Mutations in a minibinder against a 6-phosphogluconate dehydrogenase domain

The target was a bacterial 6-phosphogluconate dehydrogenase NADP-binding domain-containing protein.

Target sequence: MKLGMIGLGRMGGNMAERLISGGHQIVAYDSDDSAVAALAKKGASAAQSLSDVISQLDAPRTVWVMVPAGEITENTLNDLIEILDAGDTLIDGGNSNYKQSIRRAEVHIKMV

Starting binder sequence: KVLEIPRFLVPDDKALLELVDSIVDALEEGKLDKVRRILRAAHKRAEENGPSSFTLHLIRIKN

Structure prediction before any mutation:
């Protein structure tokens, strides 16, 4: 399938490479242009923004987020929820240590 | 509005890489219940093995 990968650090990059090797198509975005370029050399489609990721995907979309935990994750998820359409799927893959995952869960105790 | 699925622990980065293919295959088939089952099994194993884990949170968009 074709899906978006947001955040191309160690895990996001490794996951994208693994999925490309398995015959999937990855639309890759990271604020670090060199990370995007590296993934594009390995077969990913480069995106220039979150909106560009969405423009390259057909509904129903799947977008996997592998960015640093905390405020960056929150901002990224909120932006994507406003852009994505009904039936789309967003995966937040807390690519953070155990303590950061607990702190984030505590902040969201009463939400939803 | 969104449909939130509970957070799932994944034991470590190797486990996440091994699961990614299965999760994406299930999503391609439109089988969100299968994704939940995959993640629930990994979560149970992470609880048995201790606190070294990633967290996954699956969100379906609804309007």
């Amino acid at each position: 399938m074709k899906l978006g990968m947001i955040g191309l650090g160690r895990m996001g990059g490794n996951m994208a490479e693994r999925l490309i090797s398995g015959g999937h198509q990855i639309v890759a975005y990271d604020s670090d242009d060199s990370a995007v370029a590296a993934l594009a050399k390995k077969g990913a489609s480069a995106a220039q923004s979150l909106s560009d990721v969405i423009s390259q995907l057909d509904a129903p979309r799947t977008v996997w987020v592998m960015v640093p935990a905390g405020e960056i994750t929150e901002n990224t998820l909120n932006d994507l929820i406003e852009i994505l359409d009904a039936g789309d799927t967003l995966i937040d893959g807390g690519n953070s240590n155990y303590k950061q995952s607990i702190r984030r869960a505590e902040v969201h105790i009463k939400m939803v | 509005k969104v449909l939130e699925i509970p957070r799932f622990l994944v034991p470590d980065d190797k486990a996440l890489l091994e699961l990614v293919d299965s999760i994406v295959d299930a999503l391609e088939e439109g089988k969100l219940d299968k994704v939940r089952r995959i993640l629930r099994a990994a979560h149970k194993r992470a609880e048995e093995n201790g606190p070294s884990s990633f967290t996954l949170h699956l969100i379906r968009i609804k309007n």

All structures and binding effects described here were computed, and none was measured.

(1) With S53A, the mutant was predicted to match the parent sequence, the best design so far, and was not kept. The binder's loop serine had only grazed target S96, and alanine brushed G94 and S96. The hydroxyl therefore seemed to contribute little.

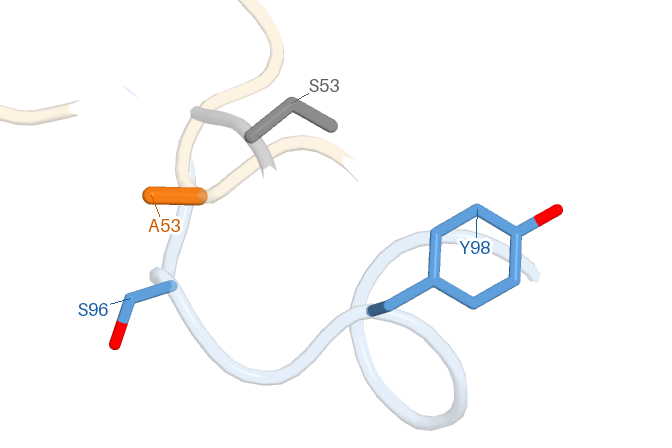
S53A near target S96 and Y98, with the old side chain in gray, the new one in orange and target residues in blue. In every panel, a dashed line is a polar contact in that particular model; the text counts only contacts that most of the models share.

(2) According to the prediction, E4D, V20R and F54Y together made the binder far worse at holding the target, and they were dropped. Binder V20, in the first helix, had rested against target R18, L19 and W64, and F54, in the second strand, against M11 and N95. E4 had no lasting contact. The mutant could not be placed reliably. A long, positive arginine beside target R18 and its hydrophobic neighbors was a plausible cause, although it was not tested alone.

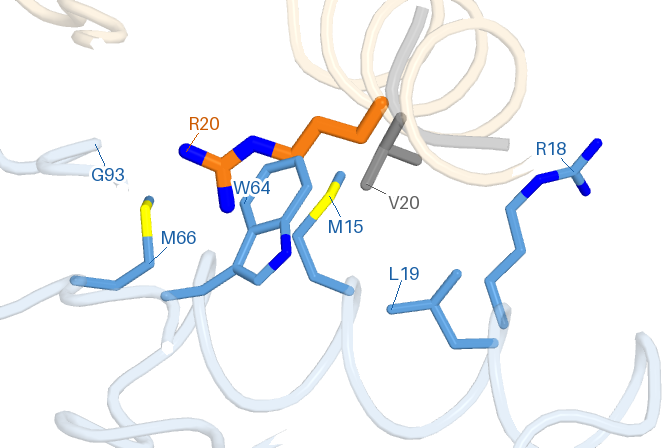
V20R with target M15, R18, L19 and W64.

(3) The V24Y mutant was expected to bind far more weakly than the parent sequence and was discarded. The first-helix valine had nestled among target M1, L3, L19 and H24. No trustworthy complex emerged with tyrosine, suggesting that its long, rigid ring did not fit this largely hydrophobic pocket.

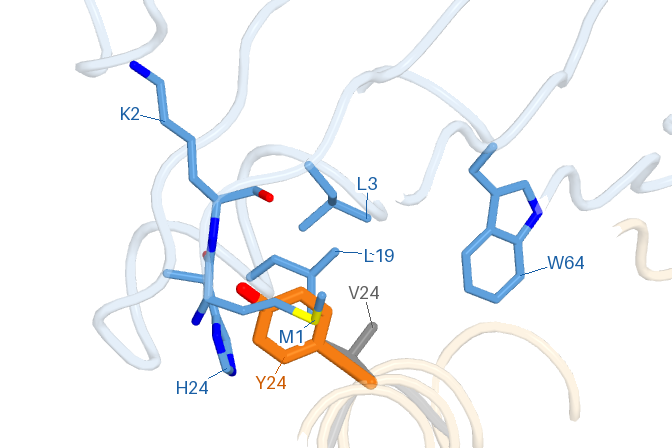
V24Y overlaid on the parent sequence's pose, with target M1, L3, L19, H24 and W64.

(4) T55I was flagged by the prediction as probably indistinguishable from the parent sequence, which was retained. In the binder's second strand, threonine had formed a backbone hydrogen bond with target G94, whereas isoleucine leaned against S101. The new contact may have offset the lost bond.

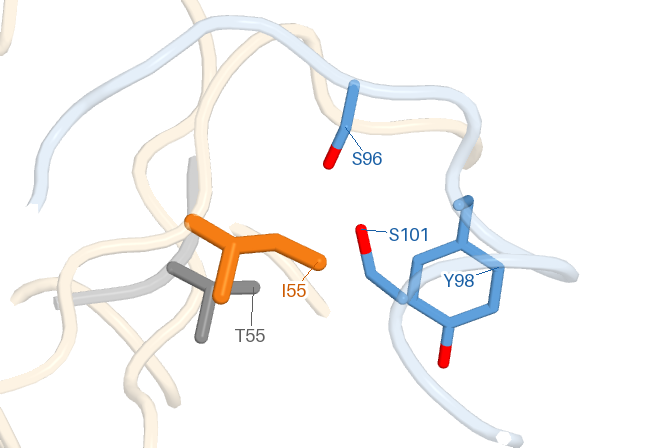
T55I with target S96, Y98 and S101.

(5) In the presence of R7Y, modelled binding appeared unaffected, and the mutation was not adopted. The first-strand arginine had lain near the like charge of target R104; tyrosine removed that pairing and met target Y98. Binder L27 also reached target M1, but binder L17, L58 and R60 lost contacts with target R18, T89 and G87, respectively. Gains and losses may have cancelled.

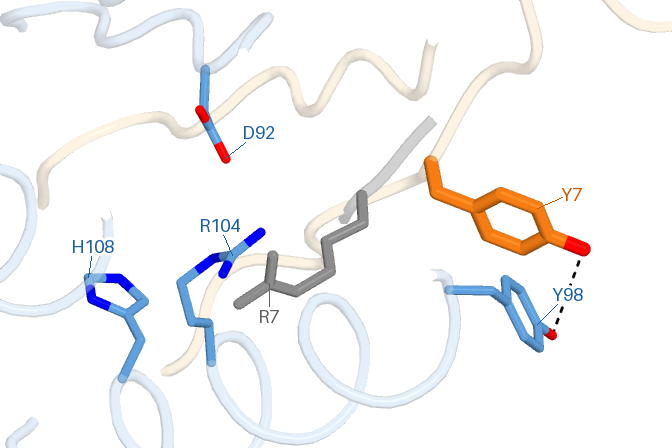
R7Y with target Y98 and R104.

(6) With I61L, the parent sequence was predicted to be matched as a binder, and it stayed in place. Near the end of the second strand, isoleucine had lain against target L84, D85, A86 and D88, while leucine touched I81 and L84. Both preserved the backbone hydrogen bonds to target G87 and D88, so either aliphatic shape seemed acceptable.

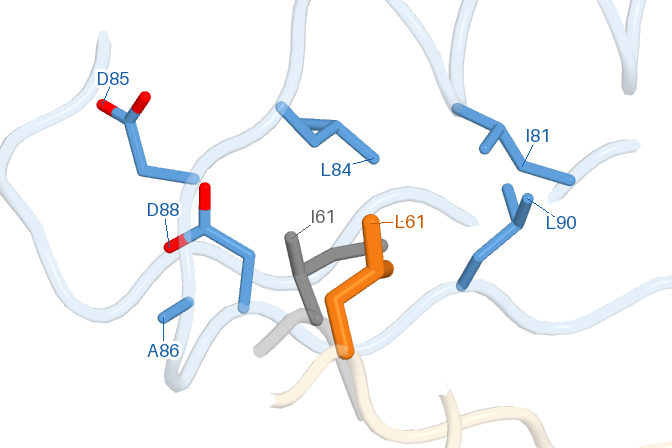
I61L with target I81, L84, D85, A86 and D88.

(7) According to the prediction, I5V, V20S and L32M made the binder better at holding the target, and this mutant became the parent sequence. Binder position 20 exchanged contacts with target R18 and L19 for M15 while keeping W64. Position 5 remained unengaged, and M32, in the second helix, only skimmed target T89. Binder L27 gained target M1, and R60 lost target G87. A small residue may have let the first helix settle more closely, but the three effects were not separated.

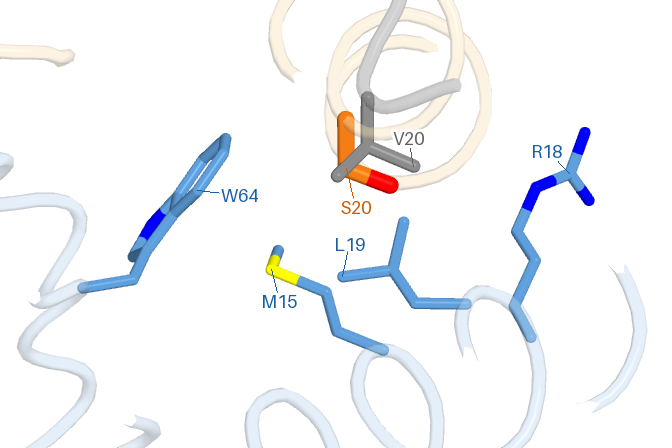
V20S with target M15, R18, L19 and W64.

(8) The L9V mutant was expected to bind more weakly than the parent sequence and was rejected. Neither side chain at this first-strand position touched the target consistently, yet binder S20 lost its contact with target M15. The shorter side chain may have altered the binder's own fold; direct contacts offered no explanation.

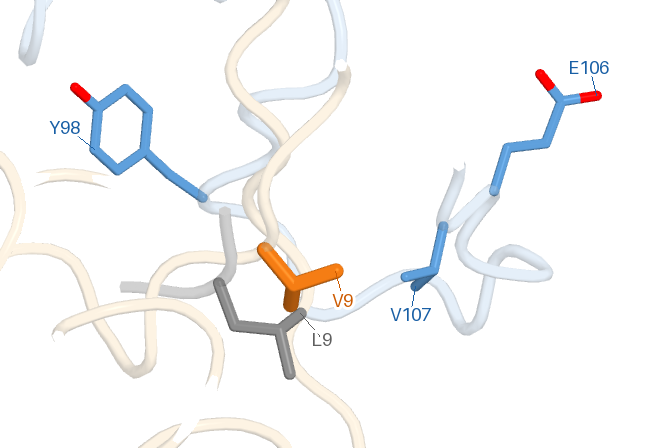
L9V with target Y98, E106 and V107.

(9) L3Q was scored as probably no different from the parent sequence in predicted binding and was not kept. Neither leucine nor glutamine at this first-strand site made a persistent target contact, which may explain why a polar residue was tolerated at this stage.

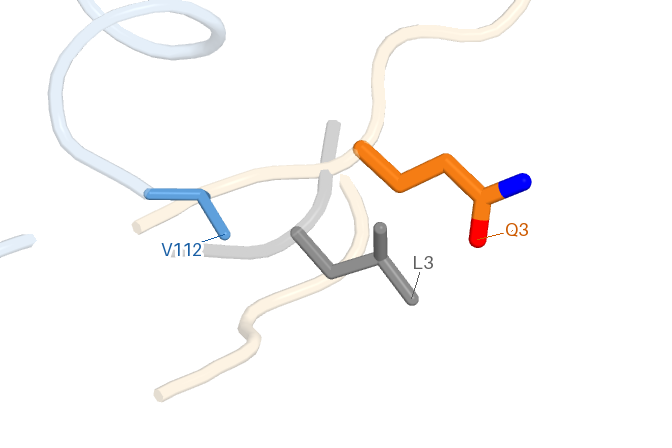
L3Q with target V112.

(10) In the presence of H57Y, computed binding appeared enhanced, and the mutation was carried forward. This second-strand position kept its backbone hydrogen bond with target D92, and the tyrosine added a contact with target Y98. Binder F54 also gained a contact with target M11. The larger ring probably buried more surface against an aromatic partner without disturbing the strand pairing.

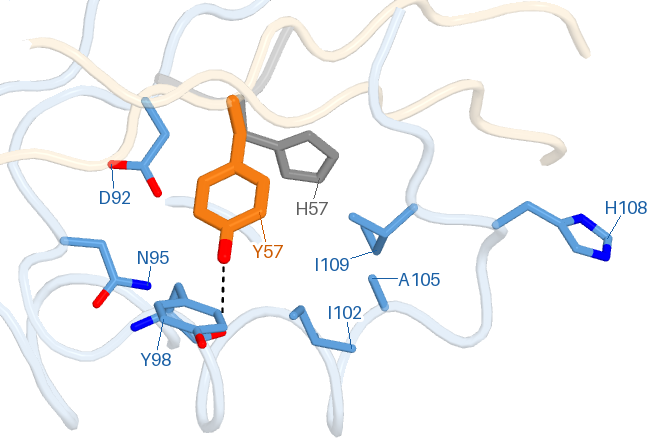
H57Y with target D92, N95 and Y98.

(11) With K1Y, L58Y and N63T, the parent sequence was predicted to remain by far the better binder and was retained. Binder K1 had hydrogen-bonded to the backbone of target I81, E82 and L84; tyrosine touched I81 and V112 but formed none of those bonds. In the second strand, L58 had rested on target I91, whereas Y58 only grazed T89 and L90. T63 sat more closely against target A86 than N63 had. Contacts of binder L3, V5, F54 and R60 also shifted. Losing the lysine's bonds and the leucine's fit may have outweighed the gains.

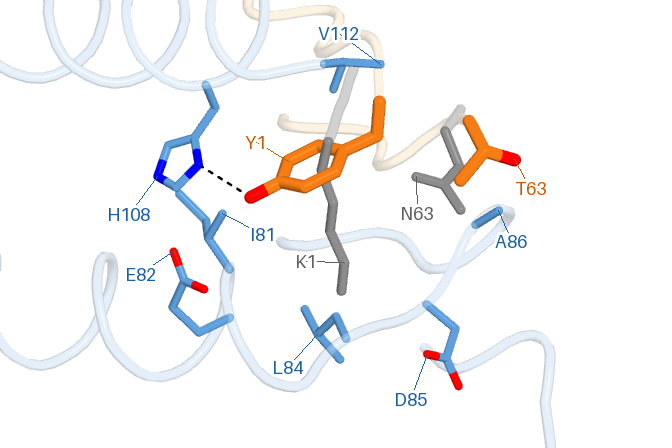
K1Y and N63T with target I81, E82, L84, A86 and V112.

(12) According to the prediction, E18D, E47F and I61Q left the binder far worse at holding the target, and none was kept. Binder D18 formed a salt bridge with target R18, which E18 had merely brushed, and position 47 stayed out of contact. Q61, however, lost the backbone hydrogen bonds to target G87 and D88 and only skimmed the surrounding loop. Binder K1 also lost its backbone partners. Since leucine had been tolerated at position 61, the polar glutamine was the likeliest cause, though it was not isolated.

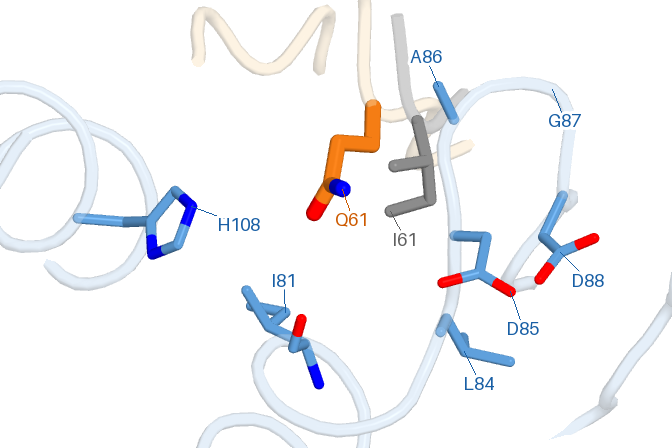
I61Q with target I81, L84, D85, A86, G87 and D88.

(13) The mutant carrying L3M, R7K and R40K was expected to bind more weakly than the parent sequence and was set aside. Binder L3 by now contacted target I81 and V107, and methionine traded V107 for H108. Position 7 moved its glancing contact from target M111 to Y98, and second-helix position 40 lost a faint one with V112. Binder L58 also left target I91. These small shifts did not identify a cause.

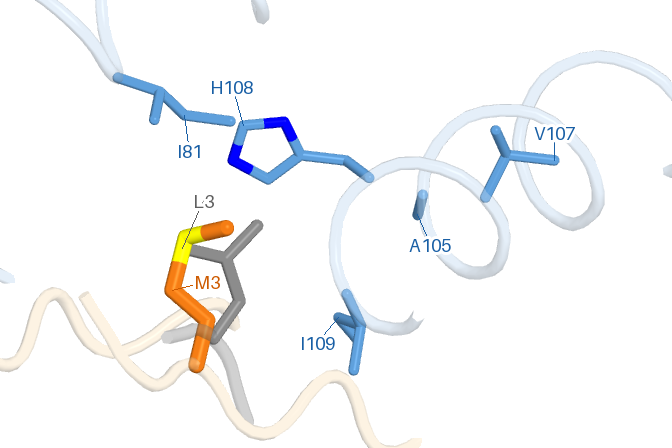
L3M with target I81, V107 and H108.

(14) P6D was flagged as probably tighter than the parent sequence in the prediction and was adopted. The first-strand proline had rested against target V112, while aspartate only grazed K110. Nearby, binder L3 gained a contact with target A105 and a backbone hydrogen bond with E106, and binder E4 reached target K110. Binder F54 and L58 lost target M11 and I91, respectively. Proline restricts the backbone and lacks an amide hydrogen, so its removal may have helped the strand align with the target.

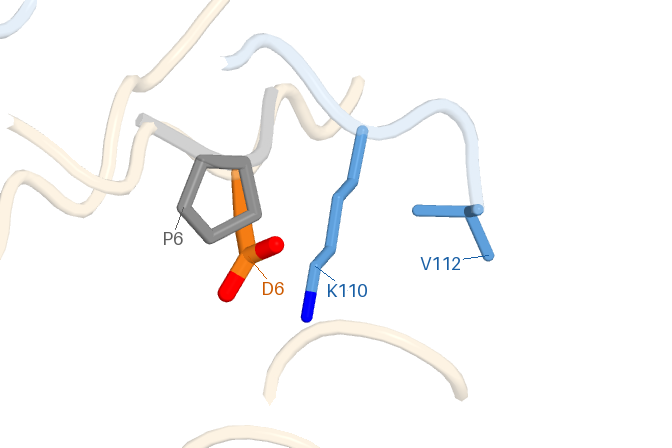
P6D with target K110 and V112.

(15) In the presence of E4Q, F8I and I59D, modelled binding appeared greatly diminished, and the parent sequence was retained. Neutral Q4 lost the salt bridge that E4 had made with target K110, and I8 lost the phenylalanine's contact with target V112. D59 kept the backbone bond and contact with target L90 but lost Y98, and placed a charge against a hydrophobic residue. Binder K1 and L3 lost their backbone bonds to target E106, and L3 left V107, although binder L56 gained target W64. Any of the three mutations could have contributed.

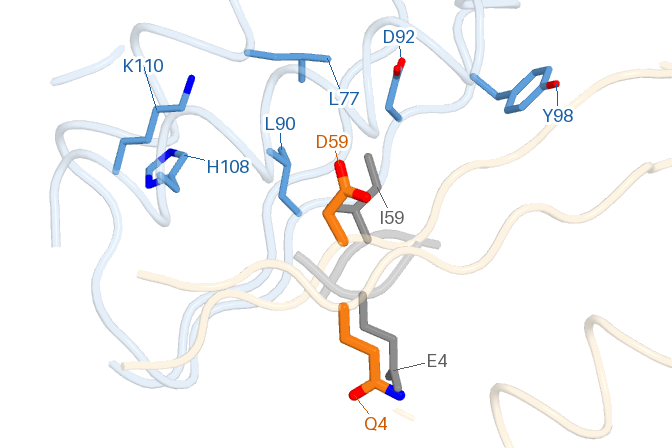
I59D and E4Q with target L90, Y98 and K110.

(16) With F8W, D25Q and H43F, the mutant was predicted to fall far short of the parent sequence and was discarded. Binder positions 8 and 43 touched target V112 both before and after mutation. In the first helix, Q25 lost the aspartate's hydrogen bond to target H24, and binder R60 lost its bond to target T89. These losses, or crowding by the larger rings, may have been responsible.

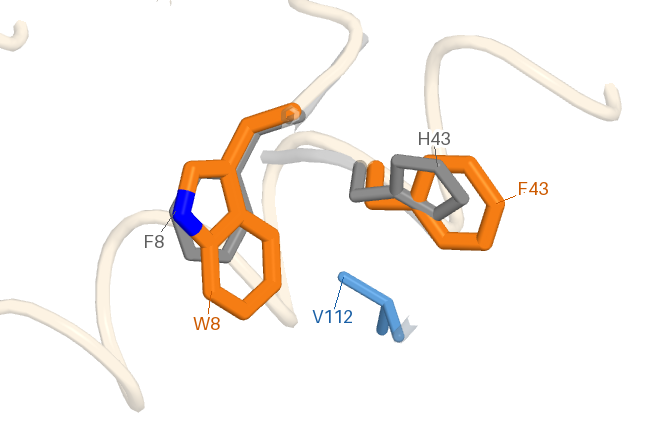
F8W and H43F with target V112.

(17) According to the prediction, D21E, V24I and F54Y made the binder better at holding the target, and all were kept. Binder E21 preserved the salt bridge with target R18. I24 touched the same target residues as valine, M1, L3, L19, H24 and W64, and its extra carbon may have filled the pocket better. Y54 reached target M11, which F54 no longer contacted, while binder L27 lost target M1. No single mutation could be credited, but the result suggested that F54Y had not driven the loss in mutant 2.

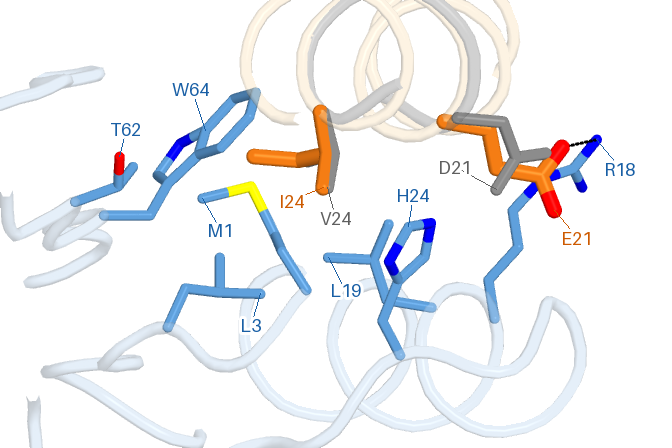
V24I and D21E with target M1, L3, R18, L19, H24 and W64.

Mutant 17 was the best design overall, carrying I5V, P6D, V20S, D21E, V24I, L32M, F54Y and H57Y. It was predicted to bind far better than the starting sequence, through a confidently modelled interface.

Final binder sequence: KVLEVDRFLVPDDKALLELSESIIDALEEGKMDKVRRILRAAHKRAEENGPSSYTLYLIRIKN

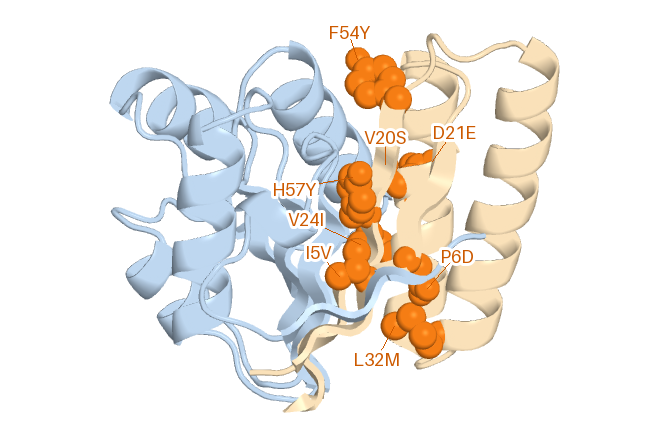
The final complex, with the target in pale blue, the binder in pale orange and side chains that differ from the start as orange spheres.

The predictions favored a binder whose first helix covered the target's hydrophobic surface with aliphatic side chains: L16 and L17 against target M11 and M15, I23 against W64, and I24 in the pocket around L3 and L19. A small residue suited binder position 20. Acidic binder residues 13, 21, 25 and 28 complemented target R10, R18, H24 and the backbone of M1, respectively.

They also favored a second strand paired by backbone hydrogen bonds with target G87, D88, L90 and D92. This strand carried hydrophobic side chains at 56, 59 and 61, tyrosine at 57 against target Y98, and R60 bonded to target T89. At the binder's N-terminus, the preferred design had lysine at position 1 for the backbone of target I81, E82 and L84, and aspartate in place of proline at 6.

The clearest changes to avoid were tyrosine at binder position 24 and shortening L9 to valine. Arginine at 20, tyrosine at 1 or 58, aspartate at 59, and glutamine at 25 or 61 also appeared unfavorable, although each was tested only alongside other mutations.